Q: The target is translation initiation factor IF-3 from the unclassified Parcubacteria group, a protein that helps start translation on the small ribosomal subunit. The binder is a 63-residue minibinder.
Target sequence: MNTNDEIRLIDEAGKQLGIVPLAEAKKIAQDHNLDLVLITAKVKPPIYKLGDLEKFRYAQEKKYKKQKLRERQRVAKIIRLGFNEGIHDLQIKAKKAQEFLESGYSITIEMRLRGREKAHEDIAQQKITDFLTAILTPYTLIQPLTKTPSGFTMSLKK
Starting binder: SSDEVESVVGFLPSNDERPYVIVTRKDGTVYDGRVSDREYDRGVRALERGDASYFLRLLRRLQ
Where does the binder sit, and how solid is the evidence?

A: It lies against a target helix carrying Leu53, Phe56, Arg57 and Gln60, and beside the target strand running from Asp35 to Leu38. Target Ala29, Gln30, Leu34, Ala41, Tyr48 and Met1 fill out the edges. Binder strand 1 is central: the backbones of Gly10 and Leu12 hydrogen-bond with those of target Leu38 and Leu36, while Phe11 packs on target Val37, Leu53 and Phe56. The structures and the effects on binding are all computed, and no experiment has tested them.

Q: The starting design is the first incumbent. What happens with S14L and D41E together?

A: The variant underperforms the incumbent in silico, by a plain margin, and the start stays. Binder Ser14, in a loop, packs on target Ala29 and Gln30; its side chain hydrogen-bonds to the backbone of target Leu34, and its own backbone bonds to target Asp35. Binder Asp41, on the helix, packs on target Met1 and hydrogen-bonds to its backbone. Neither new side chain is placed reliably. Leucine cannot hydrogen-bond through its side chain, which may matter, but the pair leaves blame unassigned.

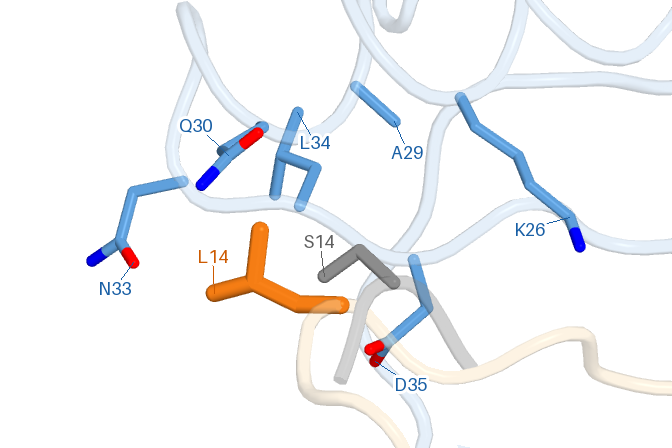
S14L, with the old side chain in gray, the new one in orange, and target residues including Ala29, Gln30 and Leu34 in blue. Throughout, dashed lines are the polar contacts of just the one model drawn; the discussion ignores those that don't recur across predictions.

Q: What if S14L is paired with F11Y instead?

A: Binding is predicted to diminish strongly, so the start remains the incumbent. Phe11 sits among target Val37, Leu53 and Phe56, a largely greasy setting. Tyrosine keeps the ring but adds a polar hydroxyl, a possible liability there. The model gives no dependable position for either replacement, so the lost contacts cannot be itemized, and S14L may contribute too.

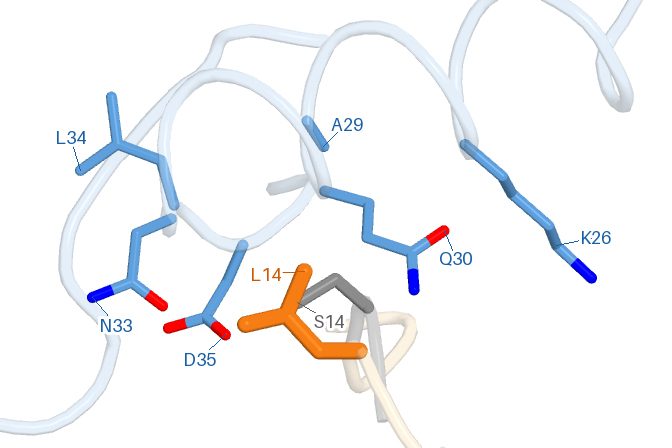
S14L again, shown with target residues including Ala29, Gln30, Leu34 and Asp35.

Q: And F11Y combined with D41E?

A: This variant also underperforms in silico by a wide margin; nothing is carried forward. Asp41 holds the backbone of target Met1, and glutamate preserves its negative charge on a longer chain. Phe11 again gives up a purely nonpolar ring for one with a hydroxyl. That polarity is a plausible cause, though both new side chains lack a trustworthy placement and the mutations are not separated.

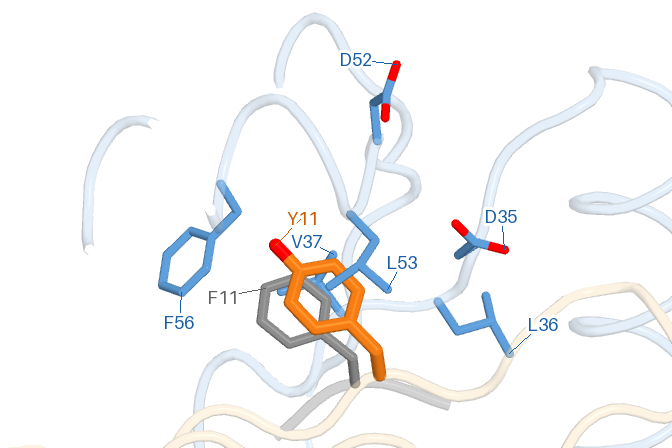
F11Y beside target residues including Val37, Leu53 and Phe56.

Q: Next come V9T on strand 1 and T29K on strand 3. What do they do?

A: Together they outperform the incumbent in silico, by a plain margin, and both are carried forward. Binder Val9 packs on target Phe56, and Thr9 still does. Thr29 makes only slight contact with target Gln67; Lys29 instead makes slight contact with target Tyr64. Leu12 also gains packing on target Leu36. These changes are too modest to explain the gain or to divide it between the two mutations.

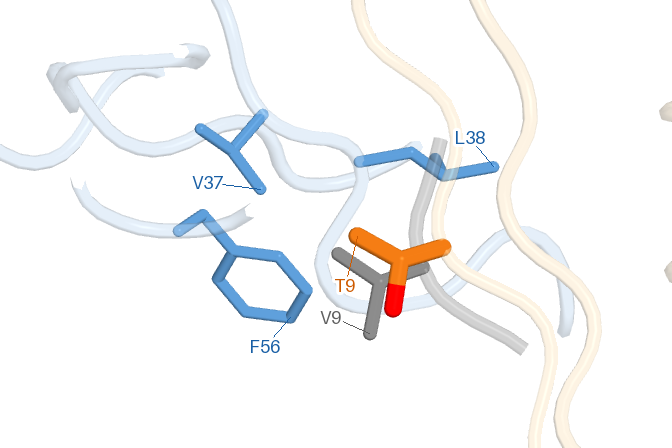
V9T, with target Val37, Leu38 and Phe56.

Q: On that new incumbent, what about F11Y with L12F?

A: Binding is predicted to fall sharply, and the incumbent stands. Leu12 packs on target Leu36 and Tyr48 while its backbone hydrogen-bonds with that of Leu36. Phenylalanine is also nonpolar but bulkier, so size may be a problem; Tyr11 again brings a hydroxyl to a greasy site. With no reliable pose for either residue, their shares of the loss stay unknown.

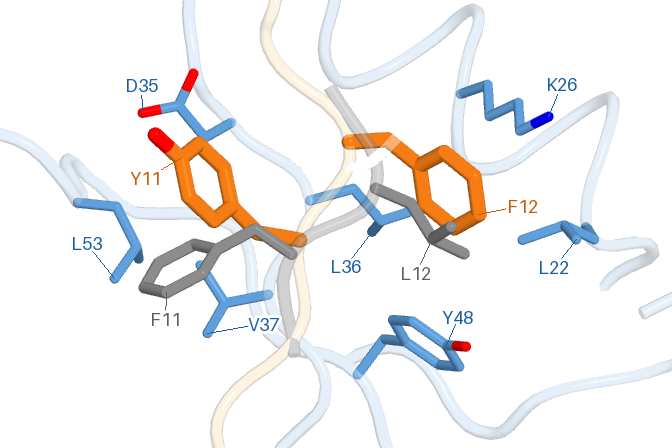
F11Y and L12F, with target residues including Leu36, Val37, Tyr48 and Leu53.

Q: How do E17P, in a loop, and D32Q, on strand 3, fare?

A: This variant outperforms the incumbent in silico, again plainly, and both mutations are kept. Position 17 has no steady target contact before or after. Asp32 forms a salt bridge with target Arg57, whereas the uncharged Gln32 makes only slight contact with it. Losing a salt bridge would not ordinarily suggest a gain, so the contacts leave this result unexplained.

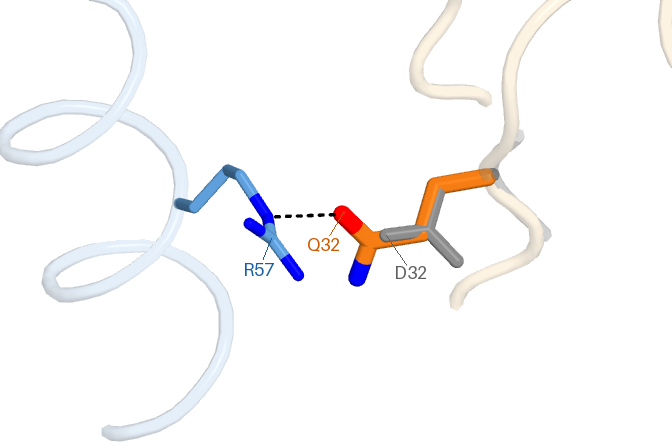
D32Q, facing target Arg57.

Q: What follows from L12V plus D41K?

A: The variant is predicted to diminish binding greatly, and it is dropped. Val12 keeps the backbone hydrogen bond with target Leu36 and packs on it, picks up target Lys26, but loses target Tyr48. Lys41 still packs on target Met1 without the hydrogen bond to its backbone. Valine's smaller side chain may fill the site less well, while lysine reverses the charge at 41; the pair cannot rank those effects.

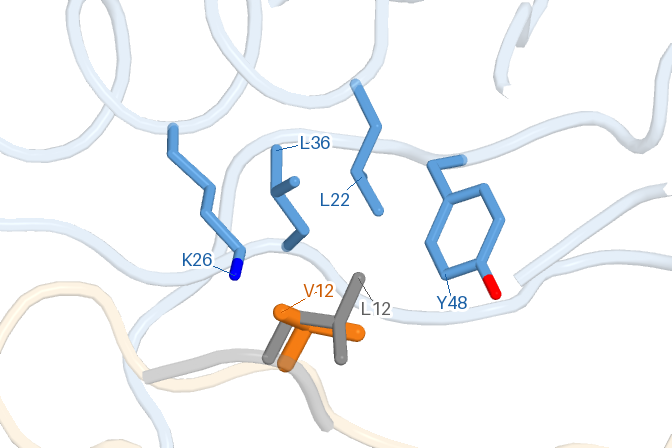
L12V, with target Leu22, Lys26, Leu36 and Tyr48.

Q: What about R34F and D41E?

A: The variant is predicted to bind about as well as the incumbent, which is retained. Binder Arg34, on strand 3, only grazes target Leu53, and Phe34 has no steady contact. Glu41 reproduces both of Asp41's interactions with target Met1: the packing and the hydrogen bond to its backbone. Keeping the acidic group probably makes this swap tolerable, although opposing effects from the two mutations could cancel.

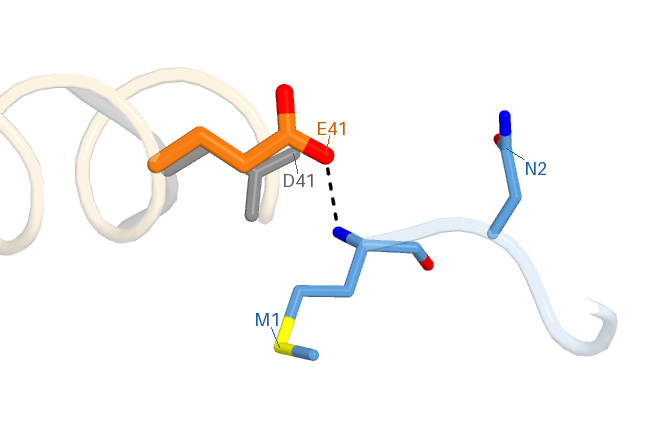
D41E, next to target Met1 and Asn2.

Q: What does pairing F11L with L47I do?

A: It badly underperforms the incumbent in silico, so neither mutation is adopted. Leu11 still packs on target Val37, Leu53 and Phe56, yet it lacks an aromatic ring, a likely drawback beside Phe56. On the helix, Leu47 lightly touches target Leu38 and Lys42; Ile47 packs on target Ala41 and Lys42. Binder Tyr20 also loses its packing on target Leu53. The cost cannot be pinned on position 11 alone.

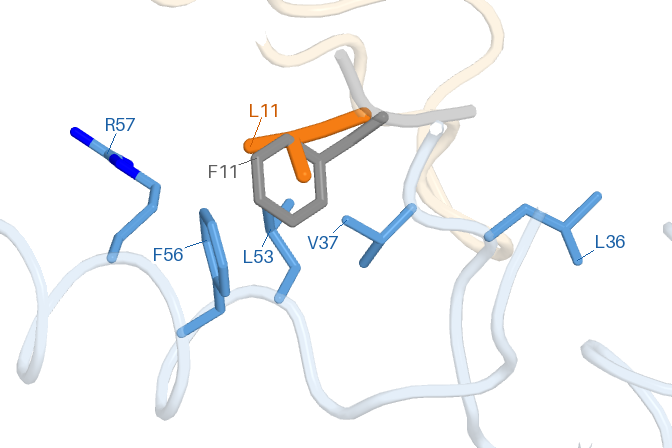
F11L, with target residues including Val37, Leu53 and Phe56.

Q: And T24V, on strand 2, with A52K, in a loop?

A: The pair is predicted to boost binding plainly, and both mutations join the incumbent. Thr24 hydrogen-bonds to target Gln60; Val24 cannot do so through its side chain and makes only slight contact. Neither Ala52 nor Lys52 holds a steady target contact. The listed contacts therefore do not account for the improvement, and either mutation could be responsible.

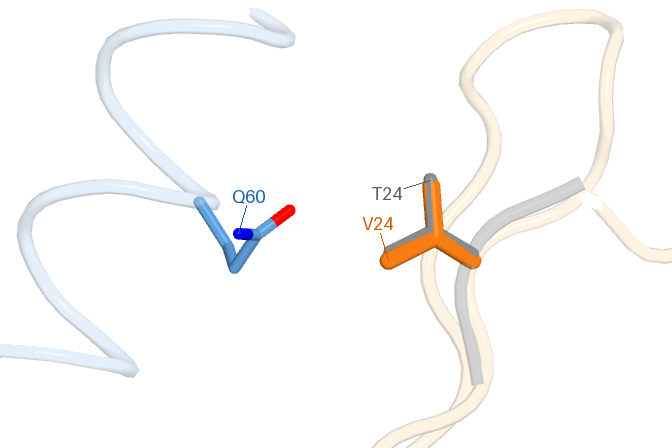
T24V, shown against target Gln60.

Q: Using that incumbent, what about Q32P and E48K?

A: This variant plainly underperforms in silico and is set aside. Gln32 now hydrogen-bonds to target Arg57; Pro32 loses that bond and packs on target Tyr64. On the helix, Glu48 packs on target Ala41 and forms a salt bridge with target Lys44, while Lys48 only brushes Ala41 and Lys42. Like charges near the target lysines may hurt. Contacts also shift elsewhere: Thr9 loses target Phe56, Tyr20 loses its hydrogen bond to Arg57, and Ile22 trades Arg57 for Gln60. Lys29 and the backbone of Val30 gain contacts with target Gln67, without rescuing the prediction.

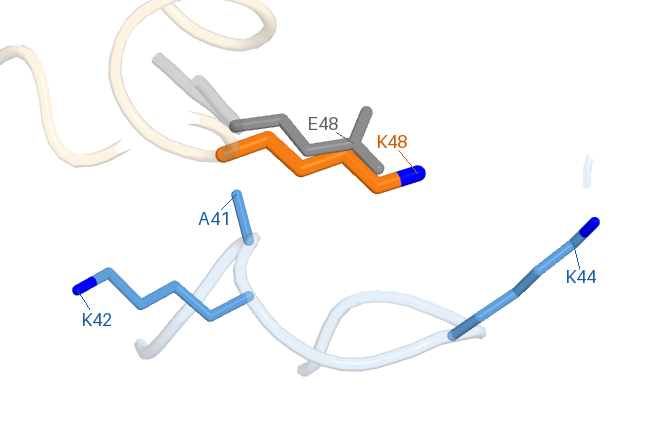
E48K, near target Ala41, Lys42 and Lys44.

Q: What if Y20V is combined with D41V?

A: Predicted binding diminishes by a plain margin, and the incumbent holds. Tyr20, on strand 2, packs on target Leu53 and Arg57 and hydrogen-bonds to Arg57. Val20 keeps only the packing on Leu53. Val41 still packs on target Met1 but drops the hydrogen bond to its backbone. Valine has no polar side-chain group to replace either bond, a sensible but unproven reason. Gln32 gains packing on target Arg57 as Ile22 loses it.

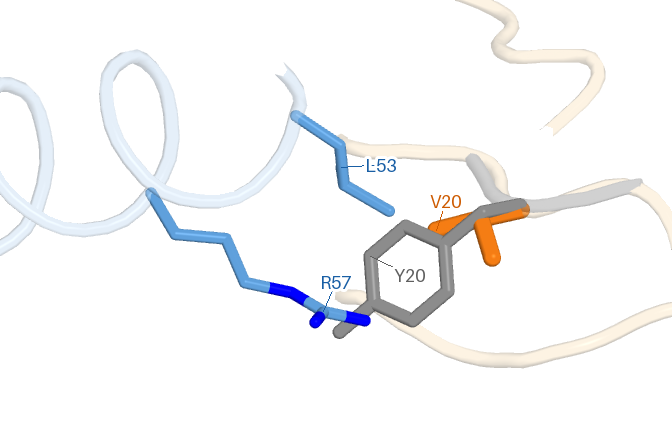
Y20V, with target Leu53 and Arg57.

Q: How about P13A and Q32R?

A: The variant falls far below the incumbent in silico, and neither change is kept. Pro13, in a loop, packs on target Leu53; the smaller Ala13 merely grazes target Asp35. Arg32 exchanges the hydrogen bond to target Arg57 for a salt bridge with target Glu61. Placing another positive charge near Arg57 could offset that new attraction. Leu12 gains target Leu22, while Lys29 loses its packing on target Tyr64. The contributions remain entangled.

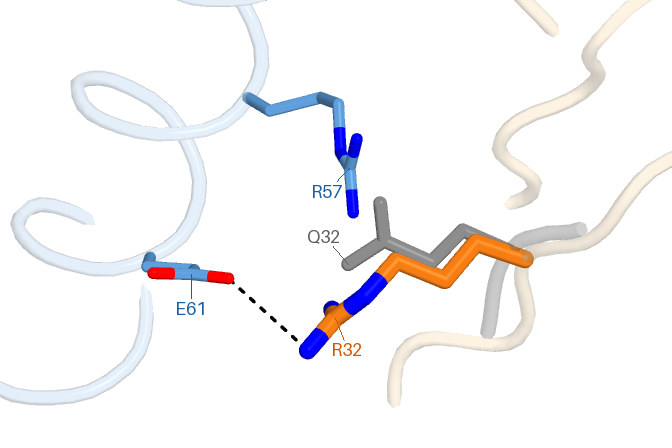
Q32R, between target Arg57 and Glu61.

Q: What does F11M do alongside V30I?

A: It is predicted to diminish binding plainly, leaving the incumbent unchanged. Met11 packs on target Val37 and Leu53 but no longer on Phe56. Val30, on strand 3, lightly meets target Gln60 and Tyr64, and the larger Ile30 packs on both. That added packing does not prevent the loss. Methionine is nonpolar but not aromatic, which may explain some of the deficit.

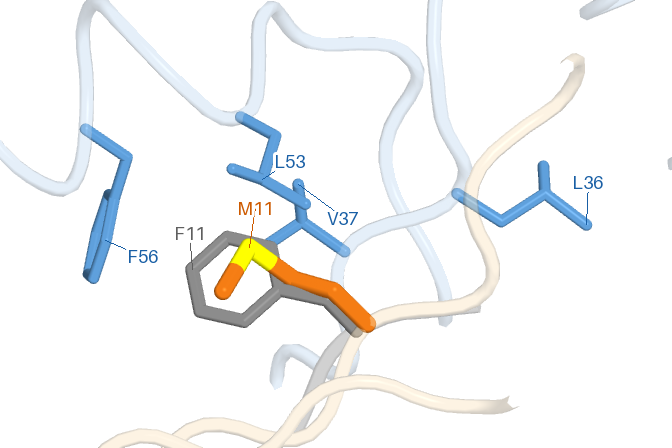
F11M, with target residues including Val37, Leu53 and Phe56.

Q: What about T9V, which restores the starting residue, together with L12A?

A: Binding is predicted to diminish severely, and Thr9 and Leu12 stay. Thr9 packs on target Phe56; Leu12 packs on target Leu36 and Tyr48 and pairs with Leu36 through its backbone. Alanine offers much less nonpolar surface than leucine, a probable weakness. The replacements have no dependable placement, however, and reverting position 9 may carry its own cost.

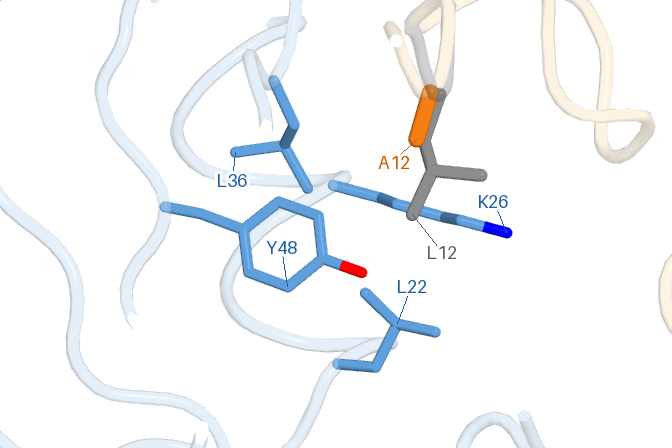
L12A, with target Leu22, Lys26, Leu36 and Tyr48.

Q: And G10V with D41F?

A: The variant underperforms the incumbent in silico to a plain degree and is not retained. Val10 preserves Gly10's backbone hydrogen bond with target Leu38 and adds packing on it; binder Val44 gains packing there as well. Phe41 packs on target Met1 but loses the hydrogen bond to its backbone. Phenylalanine's lack of a polar group is a reasonable suspect, though added bulk at position 10 could also be costly.

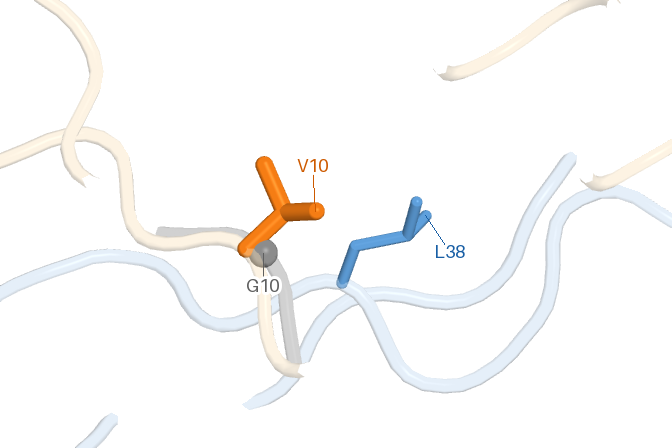
G10V, beside target Leu38.

Q: Does F11M look different when E48K accompanies it?

A: This version is predicted to weaken binding greatly, and the incumbent remains. Met11 now keeps all three of Phe11's partners, target Val37, Leu53 and Phe56, so contact loss there cannot be a general explanation for methionine's poor showing. Lys48 keeps packing on target Ala41 but forfeits the salt bridge with Lys44. The reversed charge may add to the penalty. Lys29 also loses packing on target Tyr64.

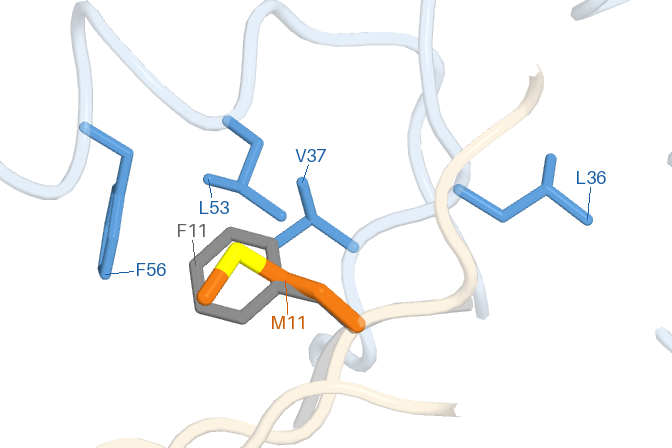
F11M once more, with target residues including Val37, Leu53 and Phe56.

Q: What happens with G10A and F11I?

A: The pair plainly underperforms in silico, so both original residues remain. Ala10 keeps the backbone bond with target Leu38 and adds packing, as does binder Val44. Ile11 retains contact with target Val37, Leu53 and Phe56 but has no aromatic ring, a possible reason for the drop. Lys29 loses target Tyr64. The extra contacts at Leu38 evidently do not compensate.

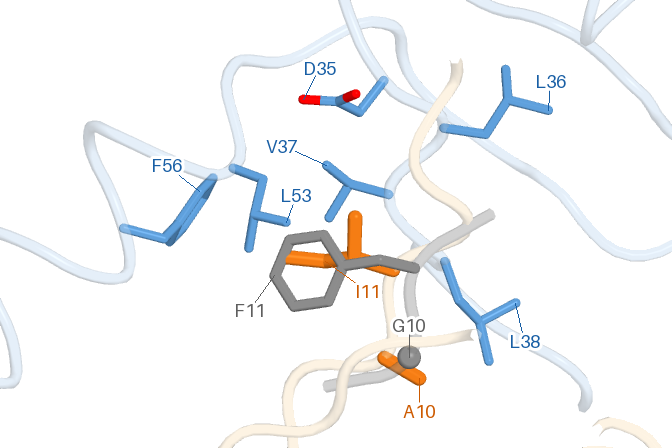
G10A and F11I, with target residues including Val37, Leu38, Leu53 and Phe56.

Q: Finally, what about Y40K and D41N on the helix?

A: Predicted binding drops heavily, and neither mutation is accepted. Tyr40 hydrogen-bonds to target Tyr48; Lys40 only skims Met1 and Tyr48. Asn41 loses both the packing on target Met1 and the hydrogen bond to its backbone, keeping slight contact. Removing Asp41's negative charge may contribute, but both positions change at once. Binder Tyr20 also loses its hydrogen bond to target Arg57.

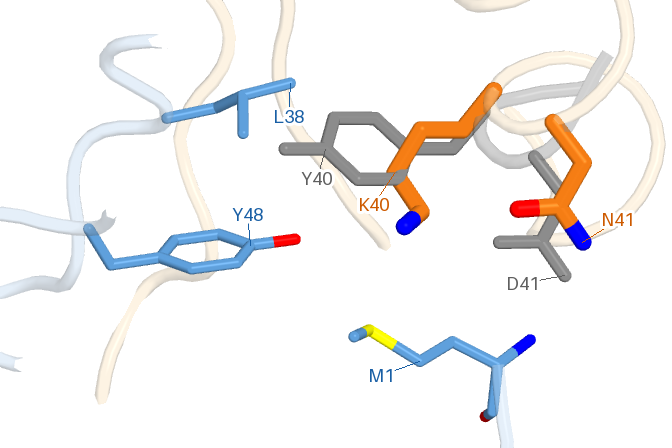
Y40K and D41N, with target Met1, Leu38 and Tyr48.

Q: Which design is the overall best?

A: It is the incumbent carrying V9T, T29K, E17P, D32Q, T24V and A52K, with a large predicted improvement over the start.
Final design: SSDEVESVTGFLPSNDPRPYVIVVRKDGKVYQGRVSDREYDRGVRALERGDKSYFLRLLRRLQ

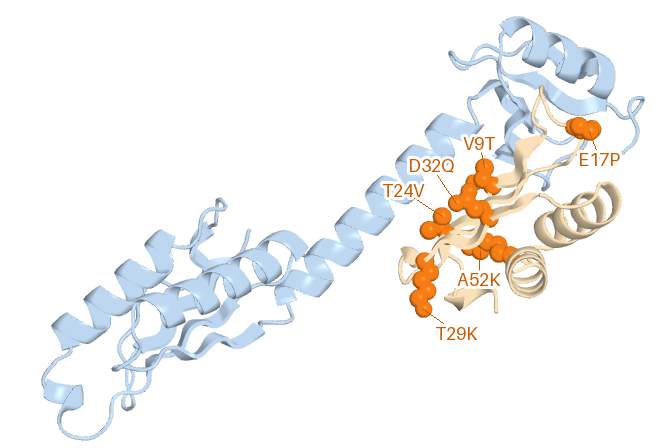
The whole final complex, with the target in pale blue, the binder in pale orange, and the side chains that differ from the start as orange spheres.

Q: What does this target want from a binder?

A: The predictions favor a nonpolar, aromatic anchor at position 11, against target Val37, Leu53 and Phe56. Phenylalanine is preferred: every variant with tyrosine, leucine, methionine or isoleucine there loses, though always with a second mutation. Position 12 appears to want leucine's size beside target Leu36 and Tyr48, since pairs containing phenylalanine, valine or alanine all fare much worse.

Position 41 favors a short acidic side chain that can reach the backbone of target Met1. Glutamate is tolerated in one pair, while lysine, valine, phenylalanine and asparagine appear only in losing pairs. At position 48, a negative charge suits target Lys44, and lysine is best avoided. Tyrosines at 20 and 40 offer both ring and hydroxyl to target Arg57 and Tyr48, respectively; their replacements lose, again in company.

Small residues look prudent at 10, where extra packing on target Leu38 brings no predicted benefit, and polar serine at 14, near Leu34 and Asp35. Proline at 13 keeps packing on target Leu53. Glutamine at 32 is favored over the proline and arginine tried there, facing target Arg57. The gains linked to positions 9, 17, 24, 29, 32 and 52 arrive in pairs that the contacts do not explain, so they are useful starting choices rather than firm rules.